The starting design was a nanobody of 125 residues, set against a DUF6922 domain-containing protein from the Microgenomates group. Both chains are numbered sequentially, without an antibody numbering scheme.

Target: MSIPKFLQTYLASYDLSKMDIQRDKDIIITEILNKGDGKALDWLVKSYKRNEIKEIVSKPVRGSWMRSVLDYWIKVFDLDIPKLVYNKSIINLNPY

Starting design: EVQLVESGGGLVEAGGSLRLSCVASGLTFSTSNTAWFRQVPGQEREFVSHIFRNGLFTYYADSVKGRFTISRDNAKNAMYLQMNELKPDDTAVYYCAASRNEKVFGIPESYYTFWGQGTQVTVSS

Co-folded model of the target and the binder:
């Protein structure tokens, strides 16, 4: 499945033509959950199962998450993330 | 013109159940983030629950988690709040709220621009 062009806004530092939906799912899911609008989230849930999205949130990519966004999705998925992992995942320079 | 109309409030004994409904016109719930809030007179509105427009992600305040269930019927353009195991502390006016904001899903009252008139829920001990 090709990655739609409208997602380029949320994957600004990436060349979509070189991305793979399965190989790069950690990046794609993380960026869309942090930056995406409702249209992007609609695509995400058509492209990945709920448990796949939950898995990415449960092991959050280092340095990639806005705190308020991660807190929201942790509550949505009812997750318990170790404090060290949580703290390492947060973007320090992103005031939300 | 956007209108949100709540119904289903009433008087119920502690431990009982109620189901609130919110029907929208001028706004499509399947393309909007929607929520329930409640307010006790003299207090600020309190977030209760929200459902994302795709219907797959729901979020609950800790005080109601496990007892309340938010749901939606896109064919009727309606949103529901099933309230089980009601407590006197659940007594409040319940408001349906919606936002056309495509980018943000949120808990703060300020995120929502459209509000219903509210429906009273009273839980007797």
């Amino acid at each position: 499945m090709s990655i739609p062009k409208f997602l380029q806004t949320y994957l600004a530092s990436y060349d979509l033509s070189k991305m793979d939906i399965q190989r790069d799912k950690d990046i794609i899911i993380t960026e869309i959950l942090n930056k995406g609008d409702g249209k992007a989230l609609d695509w995400l849930v058509k492209s990945y199962k709920r448990n796949e999205i939950k898995e990415i949130v449960s092991k959050p990519v280092r340095g990639s998450w806005m705190r308020s966004v991660l807190d929201y999705w942790i509550k949505v998925f009812d997750l318990d993330i170790p404090k060290l992992v949580y703290n390492k995942s947060i973007i320090n320079l992103n005031p939300y | 013109e956007v209108q949100l109309v709540e119904s289903g409030g009433g008087l119920v004994e502690a431990g009982g159940s109620l189901r609130l409904s919110c029907v929208a016109s001028g706004l499509t719930f399947s393309t909007s983030n929607t929520a329930w809030f409640r307010q006790v007179p003299g207090q600020e509105r309190e977030f209760v629950s929200h459902i994302f427009r795709n219907g797959l992600f729901t979020y609950y305040a800790d005080s109601v988690k496990g007892r309340f269930t938010i749901s939606r019927d896109n064919a009727k353009n309606a949103m529901y709040l099933q309230m089980n195991e009601l407590k006197p502390d659940d007594t409040a006016v319940y408001y349906c709220a919606a936002s056309r904001n495509e980018k943000v899903f949120g808990i703060p009252e300020s995120y929502y621009t459209f509000w219903g008139q509210g429906t009273q829920v009273t839980v007797s001990s």

Structures and outcomes alike were computed, so every statement about binding is a prediction from a modeled interface.

The nanobody sat on a mostly helical surface, chiefly through CDR2. Its F57 lay against target V45, W73, V76 and F77, with H50 and Y59 nearby on target Y72, while its R53 paired with target D42. From CDR3, E102 met the backbone of target G38 and F105 covered target L41, Y72 and W73. Framework residues D62 and K65 formed salt bridges with target K75 and D78. Each variant was built on the best design so far, called the reference.

## Variant 1: E102D and K103N

In CDR3, E102 made a backbone hydrogen bond with target G38, and K103 grazed target G36 and D37. For this pair of edits, predicted binding was higher, and both were carried forward. D102 kept that bond and added one to the backbone of target K39, despite lying near the like charge of target D37. N103 made no steady contact, but binder V104 settled against target D37 and L41. The shorter side chains may have let the loop sit closer.

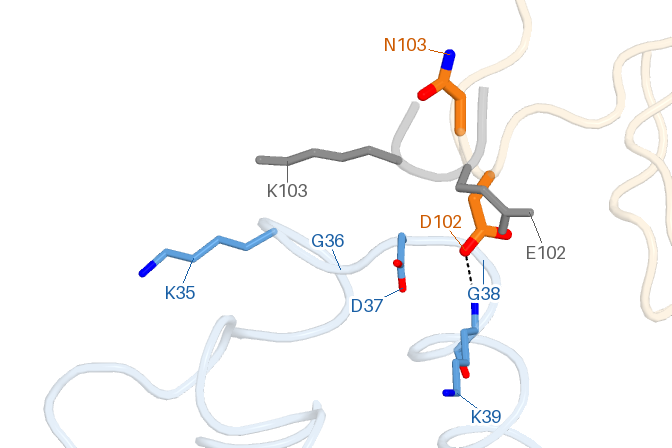
E102D and K103N by target G36 to K39, with old side chains gray, new ones orange and target residues blue. Throughout, dashed lines are the polar contacts of just the one model drawn; only those that persist from model to model count as bonds in the text.

## Variant 2: F105K and T113D

F105 now rested on target V69, Y72 and W73, while T113, also in CDR3, had no steady contact. Predicted binding held about level with the reference, which stayed in place. K105 touched only target Y72, and D113 remained out of contact. Binder I107 moved onto target Y72, perhaps making up for the lost ring.

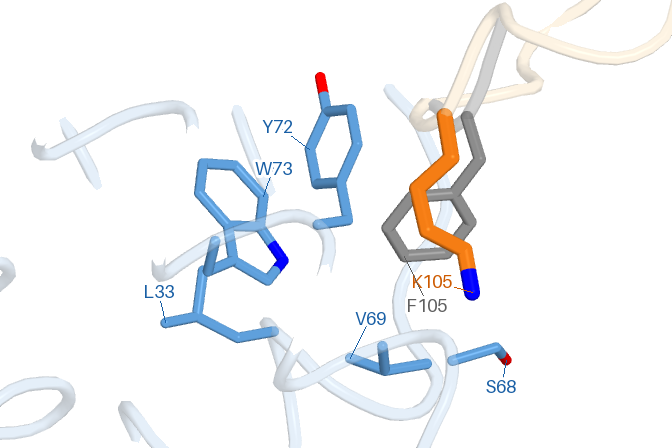
F105K beside target V69, Y72 and W73.

## Variant 3: R53K and F105L

R53 in CDR2 lay on target G38, hydrogen-bonded to its backbone and formed a salt bridge with target D42. F105 covered target V69, Y72 and W73. The edits weakened predicted binding and were dropped. K53 kept the salt bridge but lost the hydrogen bond, and L105 reached only target Y72. Arginine's branched tip can serve two partners more readily than lysine's amine, which may explain part of the loss.

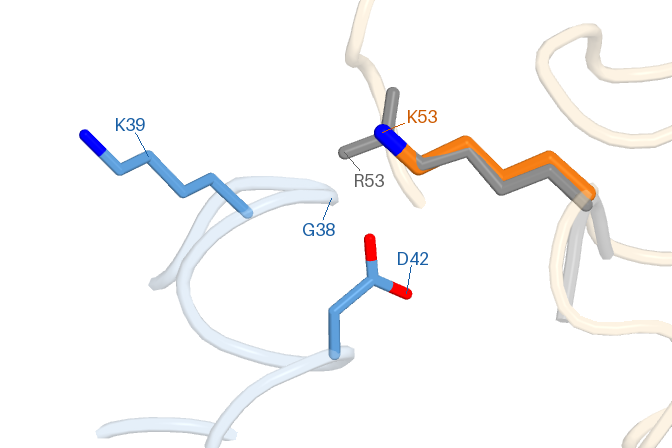
R53K beside target G38, K39 and D42.

## Variant 4: F52L and F105K

F52 in CDR2 leaned on target G38 and L41, and F105 on target V69, Y72 and W73. Applied to this binder, the edits were predicted to be beneficial, and the variant became the reference. L52 only brushed the target, while K105 lay along target V69 and Y72. Binder Y59 and D102 each lost a hydrogen bond, so the contacts did not explain the gain. Since F105K had been part of a neutral pair earlier, F52L may have been the helpful edit, although it was never tried alone.

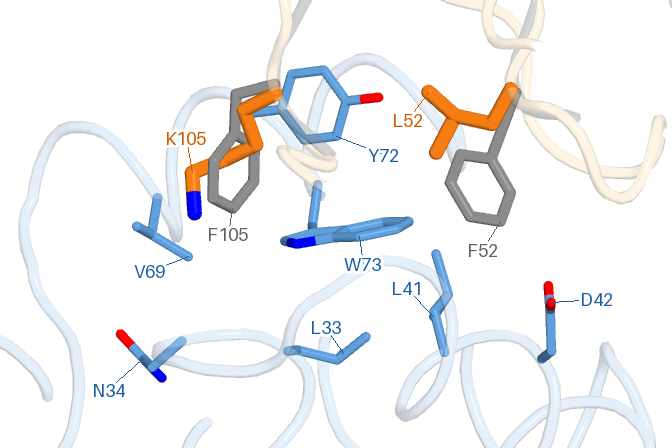
F52L and F105K near target L41, V69, Y72 and W73.

## Variant 5: R100Q and Y111D

Neither R100 nor Y111, both in CDR3, touched the target steadily. With these edits, predicted binding was higher, and both were kept. Q100 and D111 also stayed clear of the target, while binder N54 gained contact with target V45 and binder V104 left target L41. An indirect effect on loop shape or overall charge was possible, but the contacts gave no clear reason.

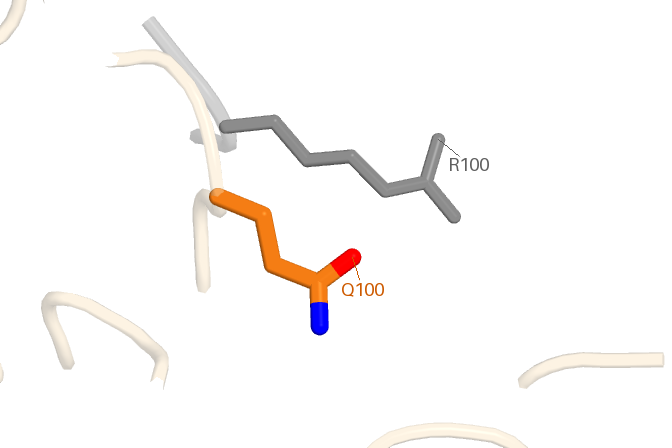
R100Q, with no target residue close enough to be drawn.

## Variant 6: H50F and R53V

H50 in CDR2 pressed against target Y72 and hydrogen-bonded to it, while R53 held target G38 and D42. Predicted binding deteriorated sharply versus the reference, and the variant was discarded. The nanobody adopted a different pose, with F50 on target V45 and R50, and V53 barely reaching target V76 and D78. Removing two polar anchors at once probably left too little to fix the original orientation.

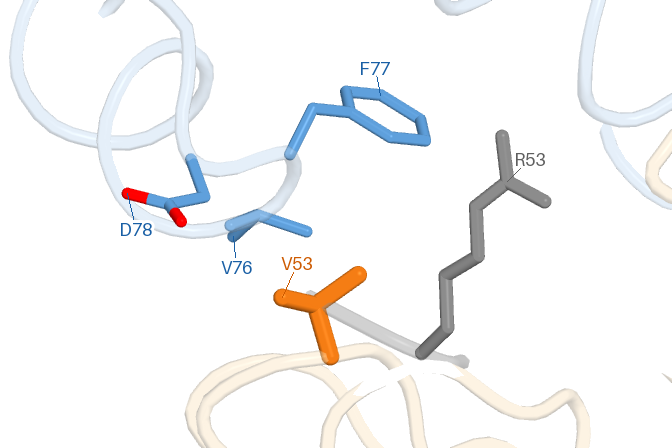
R53V near target V76, F77 and D78, with the old binder laid onto the new pose.

## Variant 7: T58V and Y59Q

In CDR2, T58 skimmed target V76, and Y59 spanned target Y72, K75 and V76. The edits greatly weakened predicted binding and were not kept. V58 remained peripheral, Q59 no longer covered target V76, and binder K65 lost a hydrogen bond to the backbone of target K75. A flexible amide was probably a poor substitute for a broad ring on this surface.

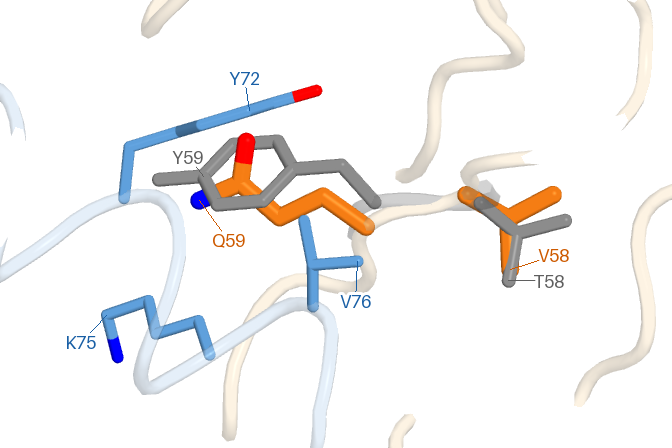
T58V and Y59Q beside target Y72, K75 and V76.

## Variant 8: N54S and Y59V

N54 in CDR2 rested on target V45, and Y59 on target Y72, K75 and V76. This pair was predicted to be detrimental to binding, so the reference stood. S54 barely reached target V45. V59 touched the same residues as the tyrosine, though presumably over less area, and binder K65 again lost its bond to the backbone of target K75.

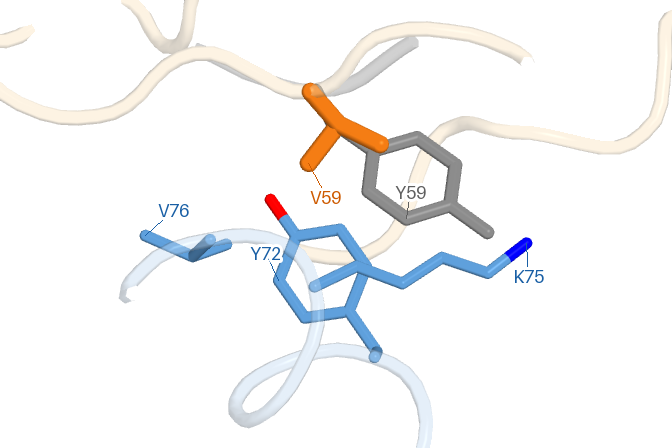
Y59V beside target Y72, K75 and V76.

## Variant 9: L52V and L56I

L52 lightly touched target L41 and Y72. L56, also in CDR2, lay on target V45, with its backbone hydrogen-bonded to target R50. For these edits, predicted binding was lower, and neither was retained. V52 stayed marginal, and I56 kept the contact with target V45 but lost the hydrogen bond. Binder R53 also lost its bond to target G38. Branching close to the backbone may have distorted the loop.

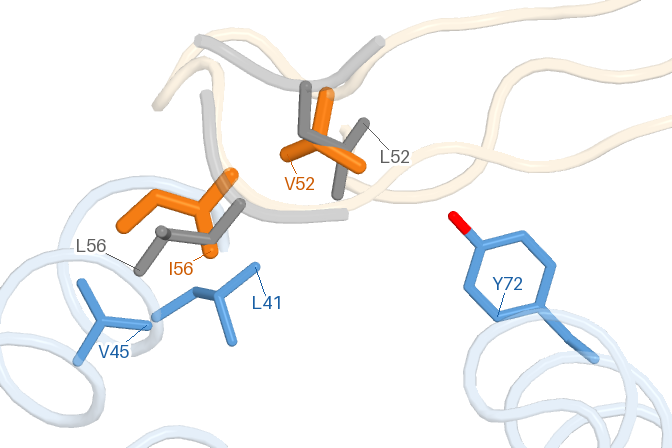
L52V and L56I near target L41, V45 and Y72.

## Variant 10: L56S and F57Y

L56 engaged target V45 and R50, and F57 nestled among target L41, V45, W73, V76 and F77. Predicted binding fell far below that of the reference, and the edits were dropped. No reliable pose emerged, so new contacts could not be assigned. Making two adjacent nonpolar residues more polar plausibly undermined the hydrophobic center of the interface.

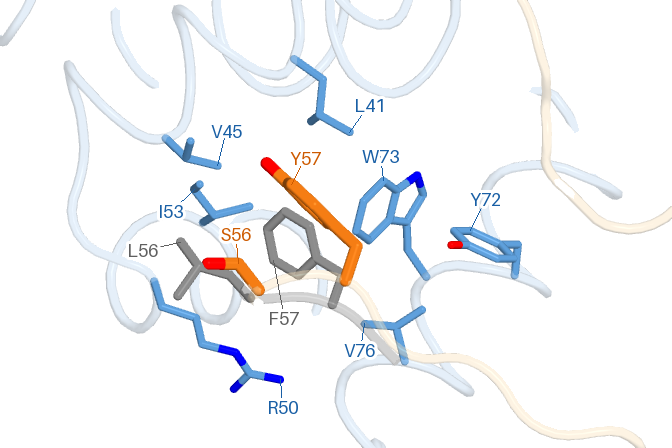
L56S and F57Y near target V45, W73 and V76, with the variant laid onto the earlier design's pose.

## Variant 11: F57Y and I107V

F57 occupied the same hydrophobic patch, and I107 in CDR3 rested on target Y72. These edits sharply weakened predicted binding and were set aside. Y57 kept the phenylalanine's neighbors and also reached target R50, whereas V107 lost steady contact. Both variants containing F57Y fared much worse, suggesting that a hydroxyl was costly to bury here, though the shorter V107 may have contributed.

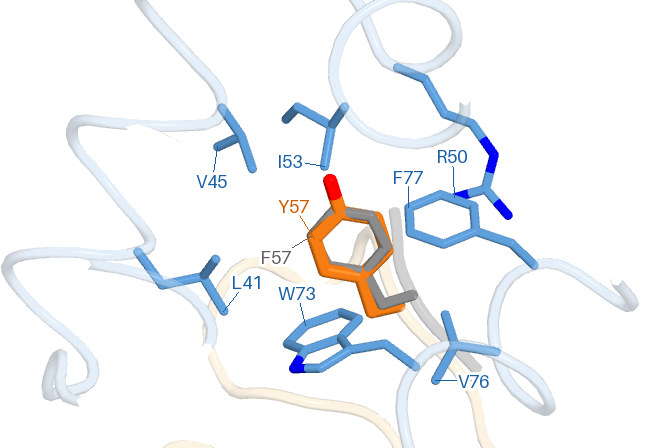
F57Y among target L41, V45, R50, W73, V76 and F77.

## Variant 12: T58F and Y59F

T58 made glancing contact with target V76, while Y59 covered target Y72, K75 and V76. In this binder, the pair was predicted to be strongly detrimental and was not carried forward. Both phenylalanines touched much the same residues as their predecessors. Binder K65, however, lost its bond to the backbone of target K75, as in every variant that replaced Y59. The tyrosine hydroxyl may have helped organize this edge, though the added bulk at position 58 could also have mattered.

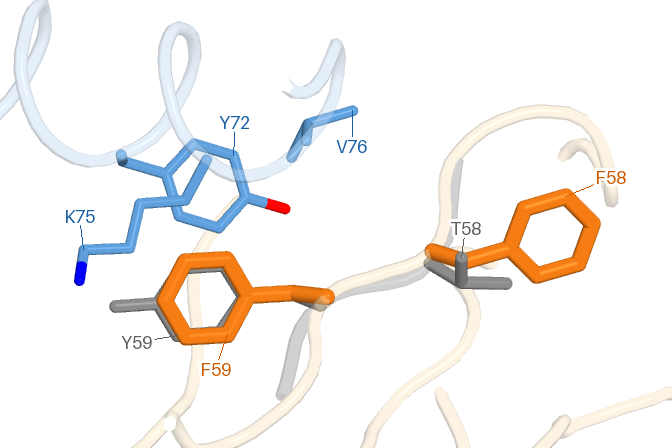
T58F and Y59F beside target Y72, K75 and V76.

## Variant 13: N54F and L56Y

N54 and L56 both lay against target V45, and the L56 backbone bonded to target R50. For this variant, predicted binding was much lower, leaving the reference unchanged. F54 sat against target D42, and Y56 stayed on target V45 without the backbone bond. The rings may have crowded the loop, one of them placing a nonpolar face beside a charged group.

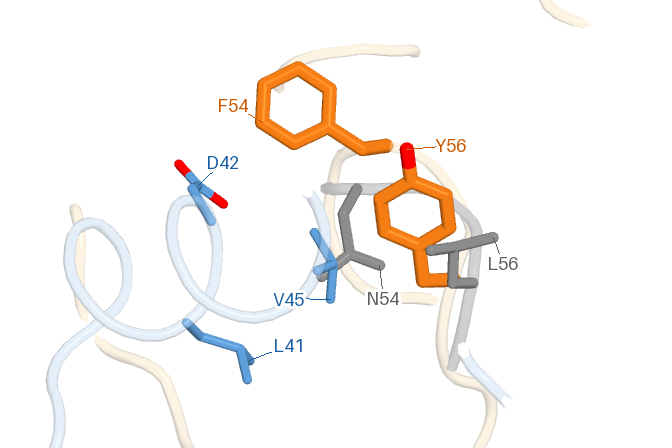
N54F and L56Y near target L41, D42 and V45.

## Variant 14: H50L and L52M

H50 held target Y72 through packing and a hydrogen bond, while L52 brushed target L41 and Y72. Predicted binding declined relative to the reference, and the edits were dropped. L50 scarcely reached target Y72, although M52 made fuller contact with it and with target W73. That extra packing apparently could not replace the histidine's ring and polar bond.

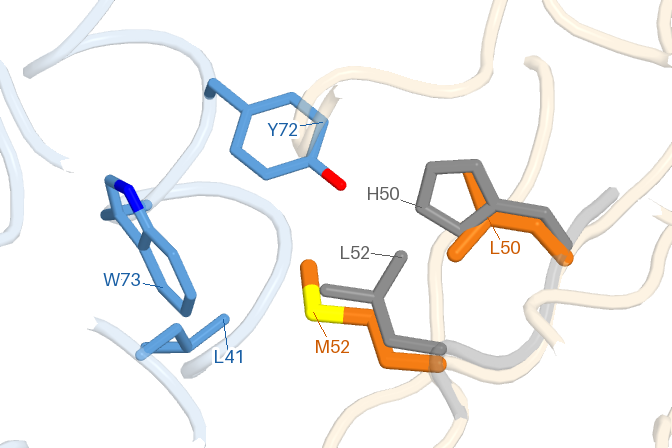
H50L and L52M near target L41, Y72 and W73.

## Variant 15: R53T and L56E

R53 bridged target G38 and D42, and L56 met target V45 and R50. The edits markedly weakened predicted binding and were discarded. T53 lost both the salt bridge and the hydrogen bond. E56 preserved the leucine's contacts but set a carboxylate against nonpolar target V45. The lost charge pair and the mismatched acid could each have been costly.

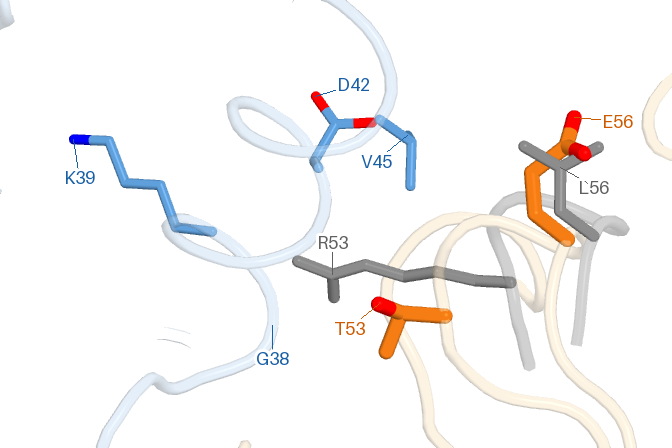
R53T and L56E near target G38, D42 and V45.

## Variant 16: L52Y and L56Q

L52 lay loosely by target L41 and Y72, while L56 covered target V45 and bonded to target R50. These edits were predicted to be unfavorable for binding and were not kept. Y52 packed against target L41 and hydrogen-bonded to target G38 and D42. Q56 kept the backbone bond, but it and binder N54 both left target V45. The new polar bonds probably did not repay the uncovering of that hydrophobic residue.

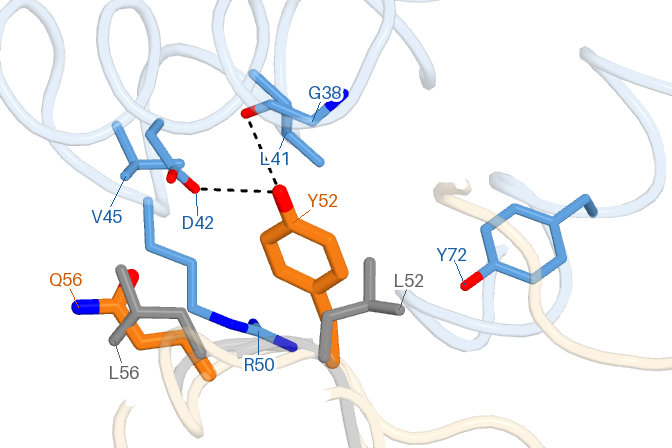
L52Y and L56Q near target G38, L41, D42, V45 and R50.

## Variant 17: R53H and T58F

R53 engaged target G38 and D42, and T58 grazed target V76. For this pair, predicted binding was lower, and the reference stood. H53 offered target D42 a hydrogen bond in place of the salt bridge, and F58 remained peripheral. Binder D62 and K65 also lost their bonds to target K75. A shorter, largely uncharged histidine probably could not match arginine here.

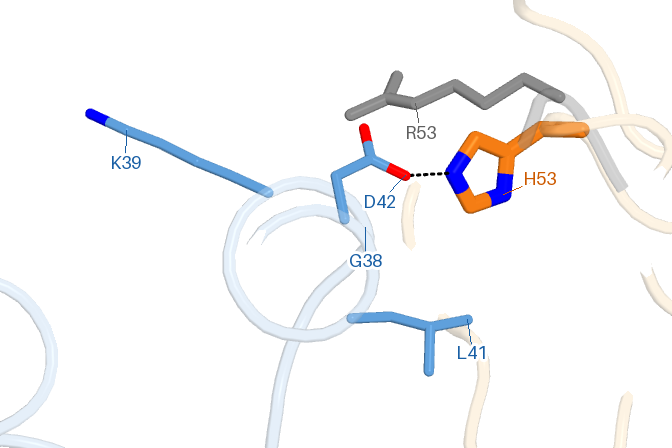
R53H beside target G38, K39 and D42.

## Variant 18: N54S and D102E

N54 rested on target V45, and D102 shared a backbone hydrogen bond with target G38. Predicted binding improved over the reference, and both edits were adopted. S54 barely touched target V45, but E102 packed against target K39, forming a backbone hydrogen bond and a salt bridge with it. Binder N103 took over the bond to target G38, and binder K105 reached the backbone of target G36. The longer acid probably suited this rearranged loop, although its effect was not separated from that of N54S.

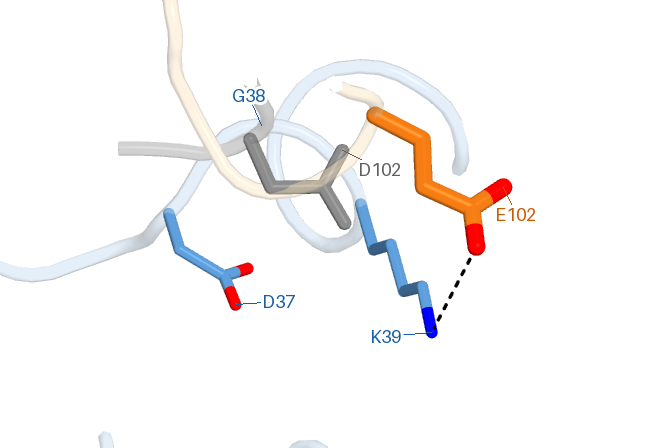
D102E beside target D37, G38 and K39.

## The final design and what the target favors

Variant 18 was the best design overall, with a confidently modeled interface and predicted binding far above that of the start. It carried F52L, N54S, R100Q, K103N, F105K and Y111D, with position 102 back at its original glutamate.

Final design: EVQLVESGGGLVEAGGSLRLSCVASGLTFSTSNTAWFRQVPGQEREFVSHILRSGLFTYYADSVKGRFTISRDNAKNAMYLQMNELKPDDTAVYYCAASQNENVKGIPESDYTFWGQGTQVTVSS

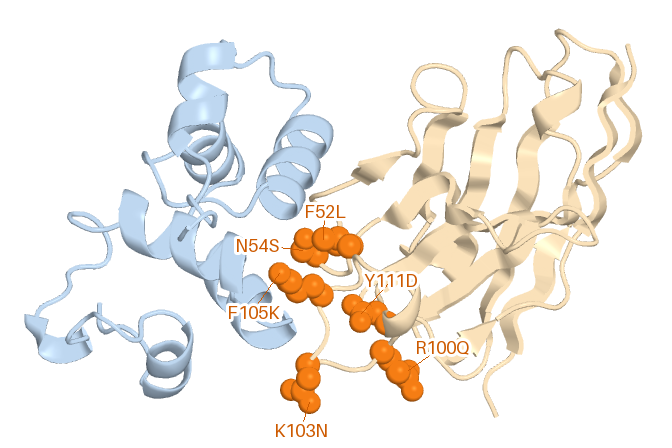
The final complex, with the target pale blue, the binder pale orange and side chains that differ from the start as orange spheres.

Because edits came in pairs, the preferences of single positions remained inferences. The predictions favored a hydrophobic center in CDR2: phenylalanine at binder position 57 against target V45, W73, V76 and F77, leucine at 56 over target V45, and tyrosine at 59 across target Y72, K75 and V76. Around it they favored polar anchors, with histidine at 50 for target Y72, arginine at 53 for target G38 and D42, and framework D62 and K65 opposite target K75 and D78. Leucine served at 52 despite little contact.

CDR3 allowed more change. Its best predicted arrangement paired glutamate at 102 with target K39, laid the backbone of N103 and the lysine at 105 along target G36 to G38, and kept isoleucine at 107 on target Y72.

The predictions argued against a hydroxyl on the ring at 57, polar or bulky replacements at 56, a large ring at 58, and any of the tested substitutes for binder H50, R53 or Y59. They also gave no reason to trade these anchors for extra contacts elsewhere in CDR2.